# Mutating an antibody Fv against a bacterial DUF1801 protein

The target, a bacterial DUF1801 domain-containing protein: MDAFMMGLTEKEEAIISRLANSALDLSRDIREDVKWNALCYFKGDCAFVGIMPYKKYISVIFDRGVELDDTDNVLEGKGHTMRHIKIRCLEDLKEKNIGSYIAQSYELKEID

The starting antibody Fv: VH: QVQLVQSGAEVKKPGSSVKVSCKTSGGSFSSYDTNWVRQAPGQGPEWMGRVLAGMGFTNYAQKFQGRITITADKSTSTAYMELSSLTSEDTAIYYCARGGDGKFVLAFDYWGQGTLVTVSS VL: QSVLTQPPSASGTPGQRVTISCSGSSSNIGDNDVNWYQHLPGTAPKLLMSSDDKRASGVPARFSGSKSGTSASLAISGLRSEDEADYYCASWDSSSDDMVFGGGTKLTVL

Computed backbone of the complex, before any changes:
Amino acid sequence: MDAFMMGLTEKEEAIISRLANSALDLSRDIREDVKWNALCYFKGDCAFVGIMPYKKYISVIFDRGVELDDTDNVLEGKGHTMRHIKIRCLEDLKEKNIGSYIAQSYELKEID
Amino acid sequence: QVQLVQSGAEVKKPGSSVKVSCKTSGGSFSSYDTNWVRQAPGQGPEWMGRVLAGMGFTNYAQKFQGRITITADKSTSTAYMELSSLTSEDTAIYYCARGGDGKFVLAFDYWGQGTLVTVSS
Amino acid sequence: QSVLTQPPSASGTPGQRVTISCSGSSSNIGDNDVNWYQHLPGTAPKLLMSSDDKRASGVPARFSGSKSGTSASLAISGLRSEDEADYYCASWDSSSDDMVFGGGTKLTVL
């Protein structure tokens, strides 16, 4: 049993389940793991998205966020390469076009 | 028991760089973030940034963006913080701290002993 | 200037109750948990309270925390001489994406 999922509120579980499906639907070979209180999805050994809940929002994290095409102007962050998108409700998933960013991040990672 | 052990005190000249190490023992390194916090004399603590060792993700406070580099070496369970272009205003005690267990934990449950960095001409 | 505002000092006599305030904004205390640290001179800071009102392991029940709106408070009942320390509040700030601290409160036990 994933202790991370057991600690979620109903609202958080609904949002994170939709984010998880958006990531897992990209390939049969995607691995899910929990690191640092974040739910992470891996292409091979390379994480392409992390999901970290905060009190009032869920942060969807992209380690190479500066390389993503941000046509919706939703990427935030001041890190060298890392960017994130804040999800506060289910409606944000569609309104911020989160699936596009997750898919772009997946495609950035190389399998050697 | 988790311990964070930092490298020793340093005296630096203005314009130089300092690199402080923080070794985690007695617990997992790669499953937690390592944070860097400094405290100058007579001032409150300042968060400088963090590294998520397992993935190499970093966050830097805007004040230090451009002069700070935080790294992690999983093989030695050691995080590093390098601060460049030092001035006398960078004289402080530098701490590493681990983020705690569980959801929403942005609290720092274990701290290193501190590293005094003195910047003087 | 510290992002979170604390009184610079507080005092009490043994056995009394003392409170230490921490004032912030909607993007930090309003949106995020408040943590409290105890700092004894010559030692590393120690986590005292997390998640607004949860005591860290080994912290006596006479310490309690609370939050209302954009302000938080640490209360110490049954004050003891060993409680003499610096106390800092901290909170994540959602607008700047960093951790922000108070300037600290020096508690003196008279």

The site included target strand residues Y54, Y57, M82, H84 and K86, loop residues W36, N37 and K55, and helical E12. In the starting design, the heavy chain covered W36 while the light chain met K55, Y57 and K86. Numbering is sequential along each chain.

All structures and binding outcomes here were computed, and none was measured. Each candidate was made from and compared with the baseline, the best design up to that point.

## 1. Heavy-chain V105K

The complex bearing heavy-chain V105K was predicted to be far tighter than the starting one. This CDR-H3 valine had made no consistent contact, whereas lysine packed against target W36 and N37, probably helped by its longer reach. Heavy-chain G99 also gained a backbone hydrogen bond to W36. This candidate became the baseline.

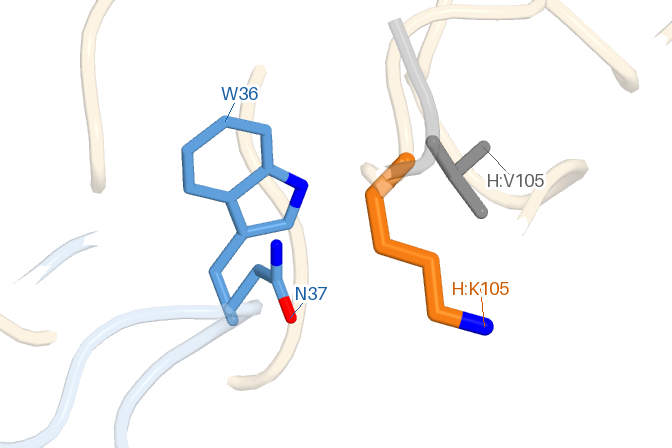
Heavy-chain V105K beside target W36 and N37, with the old side chain gray, the new one orange and target residues blue. Each close-up shows one of several predicted models, with close polar atoms joined by dashes; the description keeps to bonds found in a majority of the models.

## 2. Light-chain D31R/D97Y

Introducing light-chain D31R/D97Y lowered predicted binding sharply. D31 in CDR-L1 had rested against target K56, while D97 in CDR-L3 had hydrogen-bonded to target H84 and formed a salt bridge with K86. Removing acids beside lysines may have hurt, but the candidate could not be placed reliably, and neither mutation was isolated.

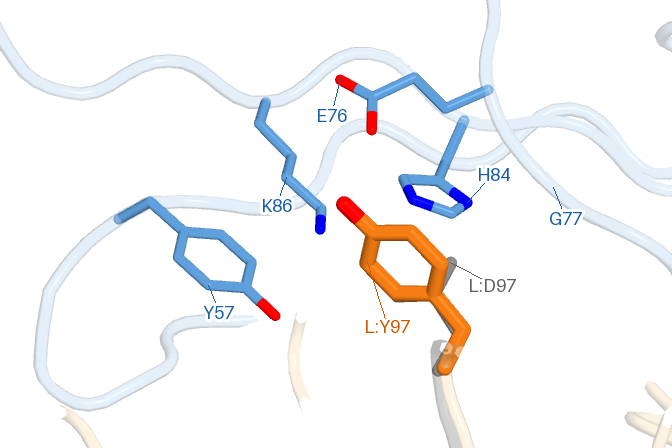
Light-chain D97Y, laid onto the earlier pose, near target H84 and K86.

## 3. Heavy-chain S31N

With heavy-chain S31N in place, predicted binding was about the same. The CDR-H1 serine had shared a backbone-to-backbone hydrogen bond with target W36, which asparagine only grazed. That bond appeared dispensable, and the baseline stayed.

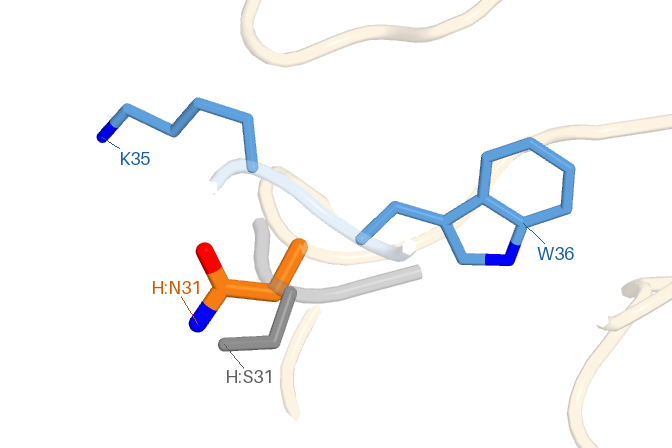
Heavy-chain S31N beside target K35 and W36.

## 4. Light-chain D33E/S94H

For light-chain D33E/S94H, the computed verdict was a loss. Position 33 in CDR-L1 gave up its salt bridge to target K55. In CDR-L3, histidine kept serine's packing on target Y57 and backbone hydrogen bond to K86. Heavy-chain Y32 and G99 also lost their hold on W36, so the cause was unclear.

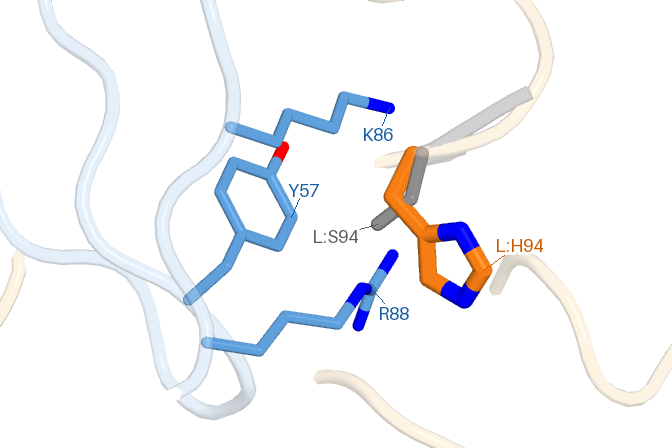
Light-chain S94H among target Y57, K86 and R88.

## 5. Heavy-chain K105I

The heavy-chain K105I variant was predicted to be strongly detrimental. Isoleucine lost lysine's packing on target W36 and N37, and the heavy-chain Y32 and G99 contacts with W36 disappeared too. Like the original valine, isoleucine is nonpolar and branches near the backbone, which suggested that this position favored a long, flexible or charged side chain.

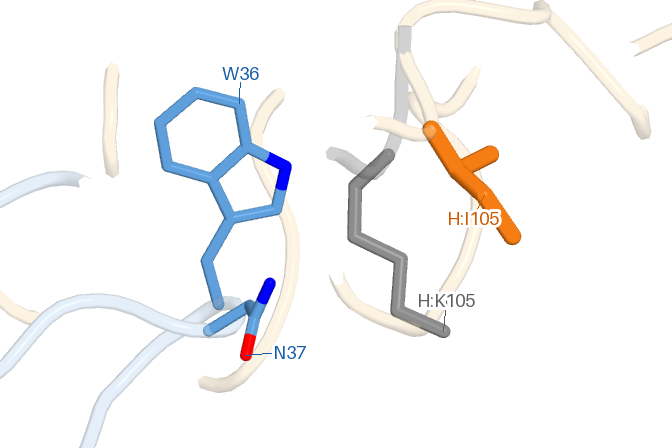
Heavy-chain K105I beside target W36 and N37.

## 6. Heavy-chain N59L

The complex bearing heavy-chain N59L was modelled as far looser than the baseline. This CDR-H2 asparagine had packed against target M82. Leucine might seem a natural partner for methionine, yet no dependable pose emerged, and the contacts did not explain why.

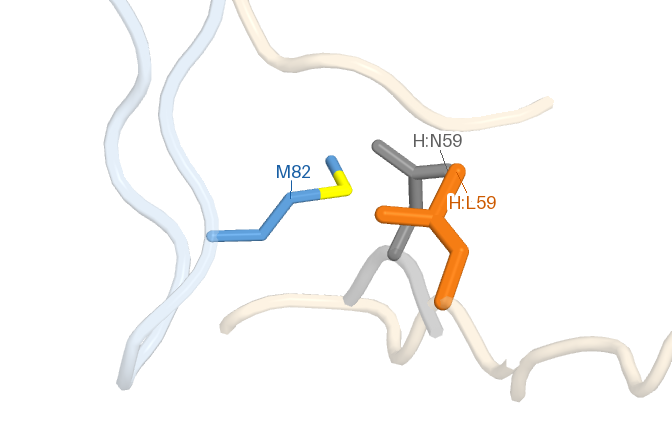
Heavy-chain N59L beside target M82.

## 7. Light-chain D33E

Introducing light-chain D33E alone left predicted binding essentially intact, and the baseline was kept. The longer acid only brushed target K55, so aspartate's salt bridge appeared nonessential. Candidate 4's loss therefore probably came from S94H or from the combination.

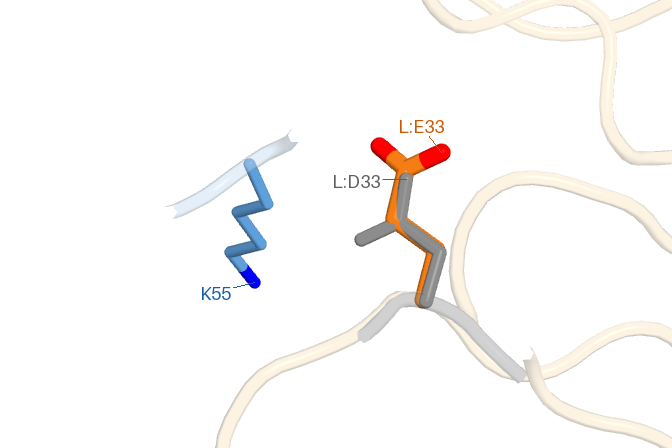
Light-chain D33E beside target K55.

## 8. Heavy-chain Y32D/light-chain D97P

With heavy-chain Y32D/light-chain D97P in place, predicted binding was much worse, and the pose was uncertain. Y32 in CDR-H1 had packed against target W36, and D97 had engaged H84 and K86. Aspartate offers no aromatic surface, while proline removes charge and constrains the backbone, so either could have been responsible.

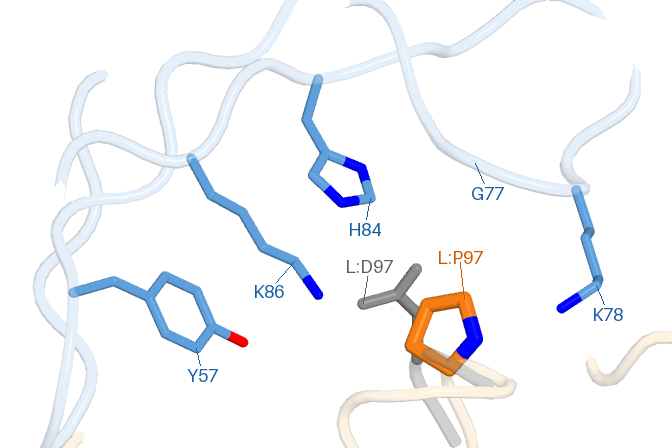
Light-chain D97P, laid onto the earlier pose, near target H84 and K86.

## 9. Light-chain W92M

For light-chain W92M, the computed verdict was a large loss, with no reliable placement. The CDR-L3 tryptophan had packed against target Y54 and hydrogen-bonded to Y57. Methionine is hydrophobic but lacks both the broad ring and its hydrogen-bond donor, which plausibly explained the result.

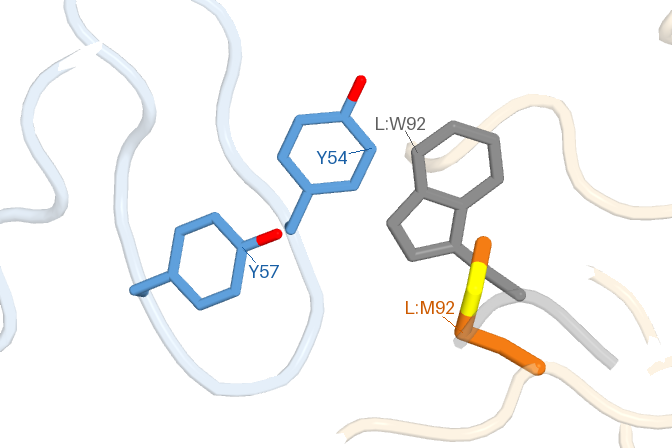
Light-chain W92M beside target Y54 and Y57.

## 10. Heavy-chain L52W/light-chain D33S

The heavy-chain L52W/light-chain D33S variant was predicted to be highly detrimental and gave no trustworthy pose. L52 in CDR-H2 had packed against target W36, where tryptophan may have been too bulky. Serine also removed the negative charge facing target K55, which glutamate had preserved, so neither mutation could be singled out.

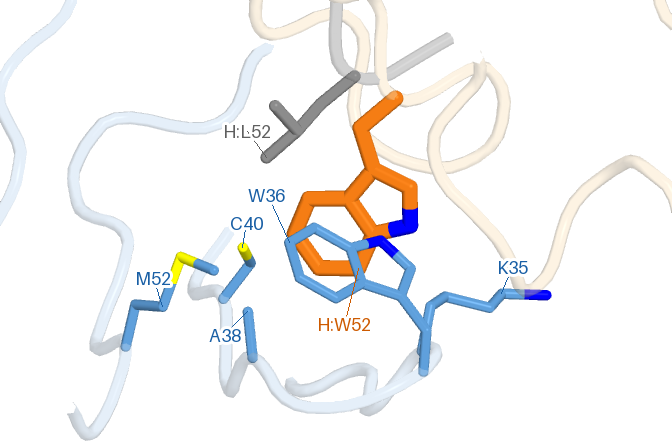
Heavy-chain L52W among target W36, C40 and M52.

## 11. Heavy-chain T58D/light-chain D97G

The complex bearing heavy-chain T58D/light-chain D97G was predicted to be much looser, with its geometry unresolved. T58 in CDR-H2 had only skimmed target M82, while glycine removed the side chain engaging H84 and K86. The repeated losses implicated D97, although it had always been changed alongside another residue.

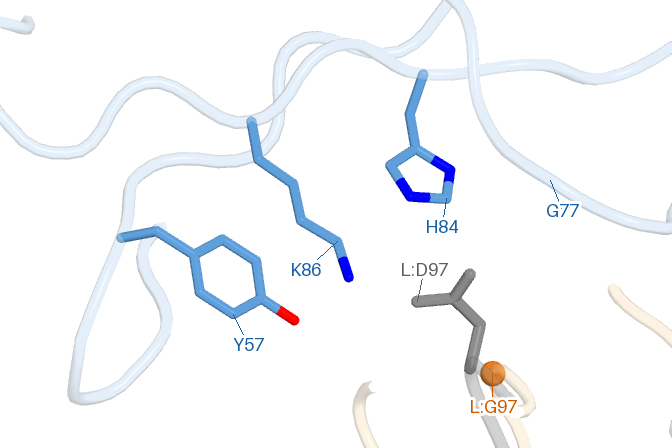
Light-chain D97G, laid onto the earlier pose, near target H84 and K86.

## 12. Heavy-chain K103T

Introducing heavy-chain K103T greatly reduced predicted binding and left no convincing pose. This CDR-H3 lysine had formed a salt bridge with target E12. Threonine is short and uncharged, so the missing reach and charge were a likely cause.

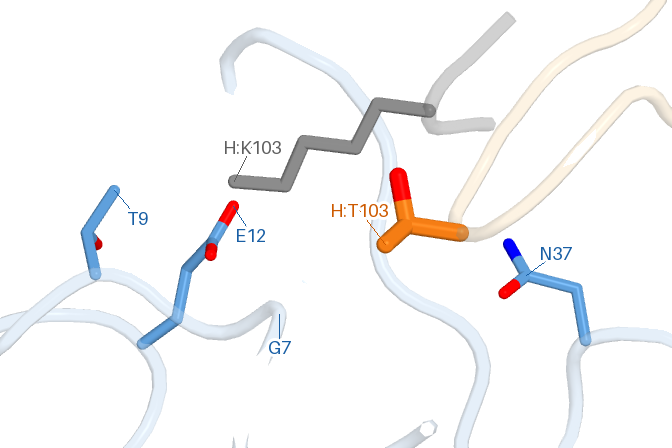
Heavy-chain K103T, laid onto the earlier pose, near target G7, E12 and N37.

## 13. Light-chain N32Q

With light-chain N32Q in place, the binder was predicted to bind better. The CDR-L1 asparagine had hardly reached target K55, but glutamine hydrogen-bonded to its backbone. The extra methylene probably brought the amide into range, outweighing the loss of light-chain D31's packing on target K56. This candidate became the baseline.

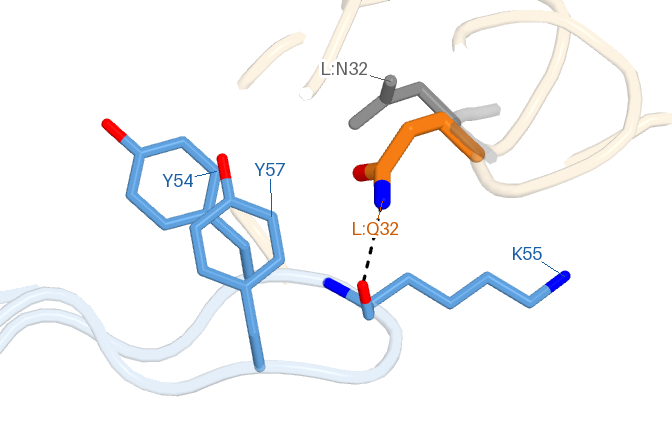
Light-chain N32Q beside target Y54, K55 and Y57.

## 14. Heavy-chain F57T/light-chain G30D

For heavy-chain F57T/light-chain G30D, the computed verdict was neutral, so the baseline stood. In CDR-H2, threonine kept phenylalanine's contacts with target D63 and M82 but lost I61. Heavy-chain M55 picked up I61, V49 and G50, perhaps compensating. Light-chain position 30 in CDR-L1 remained at the fringe of target K56.

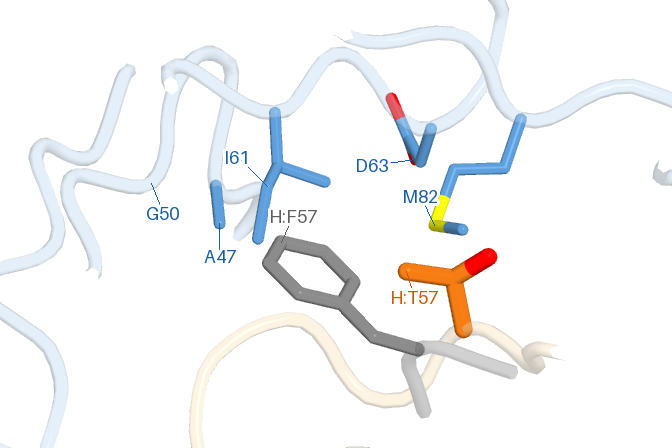
Heavy-chain F57T among target I61, D63 and M82.

## 15. Light-chain S96Q

The light-chain S96Q variant was predicted to be inconsequential and was not kept. This CDR-L3 position had hydrogen-bonded to target K78 through its backbone, and glutamine also bonded to K78. Trading one hydrogen bond for another apparently added little.

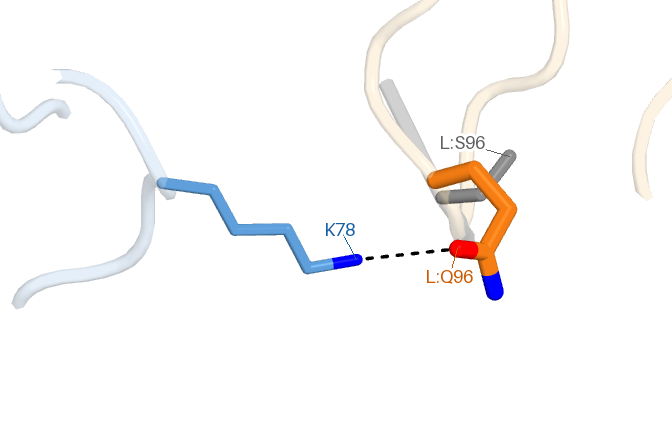
Light-chain S96Q beside target K78.

## 16. Heavy-chain F29L/D33L

The complex bearing heavy-chain F29L/D33L was predicted to be tighter. In CDR-H1, position 29 went from no lasting contact to grazing target W36, while position 33 packed against W36 before and after. Heavy-chain S30 regained a backbone hydrogen bond to W36. Leucine plausibly suited the aromatic ring better than aspartate, but the credit belonged to the pair, which entered the baseline.

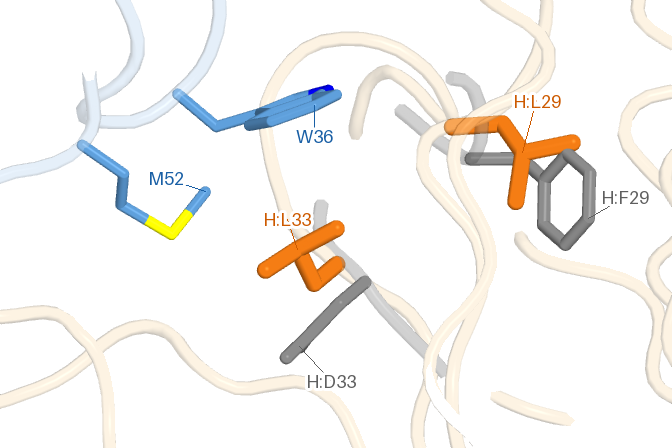
Heavy-chain D33L and F29L near target W36 and M52.

## 17. Heavy-chain S30R/Y32N

Introducing heavy-chain S30R/Y32N lowered predicted binding. In CDR-H1, arginine lost serine's backbone hydrogen bond to target W36, while position 32 stayed marginal. Heavy-chain M55 lost target F42, and F57 exchanged V49 and G50 for M82. A new salt bridge between light-chain D31 and target R88 apparently did not compensate, and the baseline stayed.

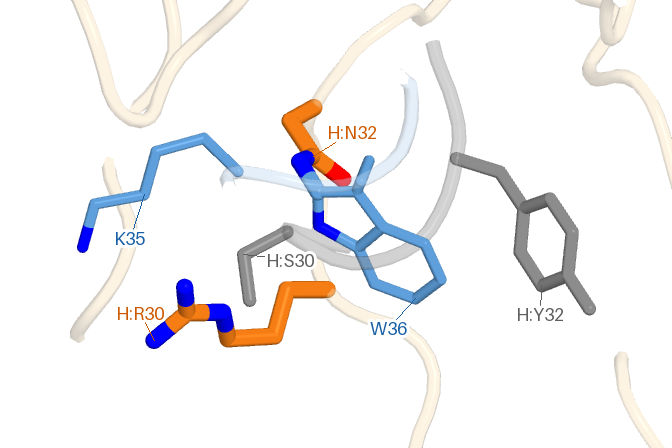
Heavy-chain S30R and Y32N near target K35 and W36, with the old binder laid onto the new pose.

## The final design

The best design was candidate 16, carrying heavy-chain F29L/D33L/V105K and light-chain N32Q. It was predicted to bind far better than the start, with a confidently modelled interface.

Its sequence: VH: QVQLVQSGAEVKKPGSSVKVSCKTSGGSLSSYLTNWVRQAPGQGPEWMGRVLAGMGFTNYAQKFQGRITITADKSTSTAYMELSSLTSEDTAIYYCARGGDGKFKLAFDYWGQGTLVTVSS VL: QSVLTQPPSASGTPGQRVTISCSGSSSNIGDQDVNWYQHLPGTAPKLLMSSDDKRASGVPARFSGSKSGTSASLAISGLRSEDEADYYCASWDSSSDDMVFGGGTKLTVL

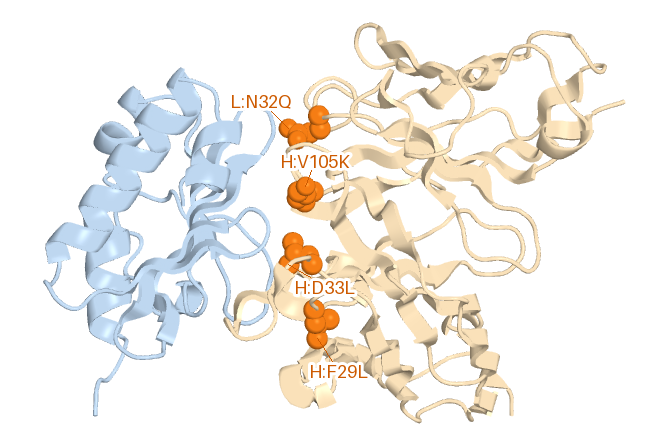
The final complex, with the target pale blue, the binder pale orange and side chains differing from the start shown as orange spheres.

## What the predictions favor

Around target W36, the predictions favored nonpolar packing from heavy-chain L33, L52 and M55, alongside a backbone hydrogen bond from S30. In CDR-H3, they favored lysine at 105, reaching target N37, and at 103, pairing with E12. Shorter, branched side chains fared poorly at both.

Target Y54 and Y57 were best served by light-chain W92, with heavy-chain F104 also packing on Y54. Light-chain Q32 supplied an amide long enough to reach the backbone of K55, whose charge was met by light-chain D33 and D52. Light-chain D97, facing target H84 and K86, looked worth keeping, though it was never tested alone.

The predictions argued against methionine at light-chain 92 and leucine at heavy-chain 59. With less certainty, because they came in pairs, they also disfavored tryptophan at heavy-chain 52, histidine at light-chain 94, and removing the light-chain acids that faced the target's lysines.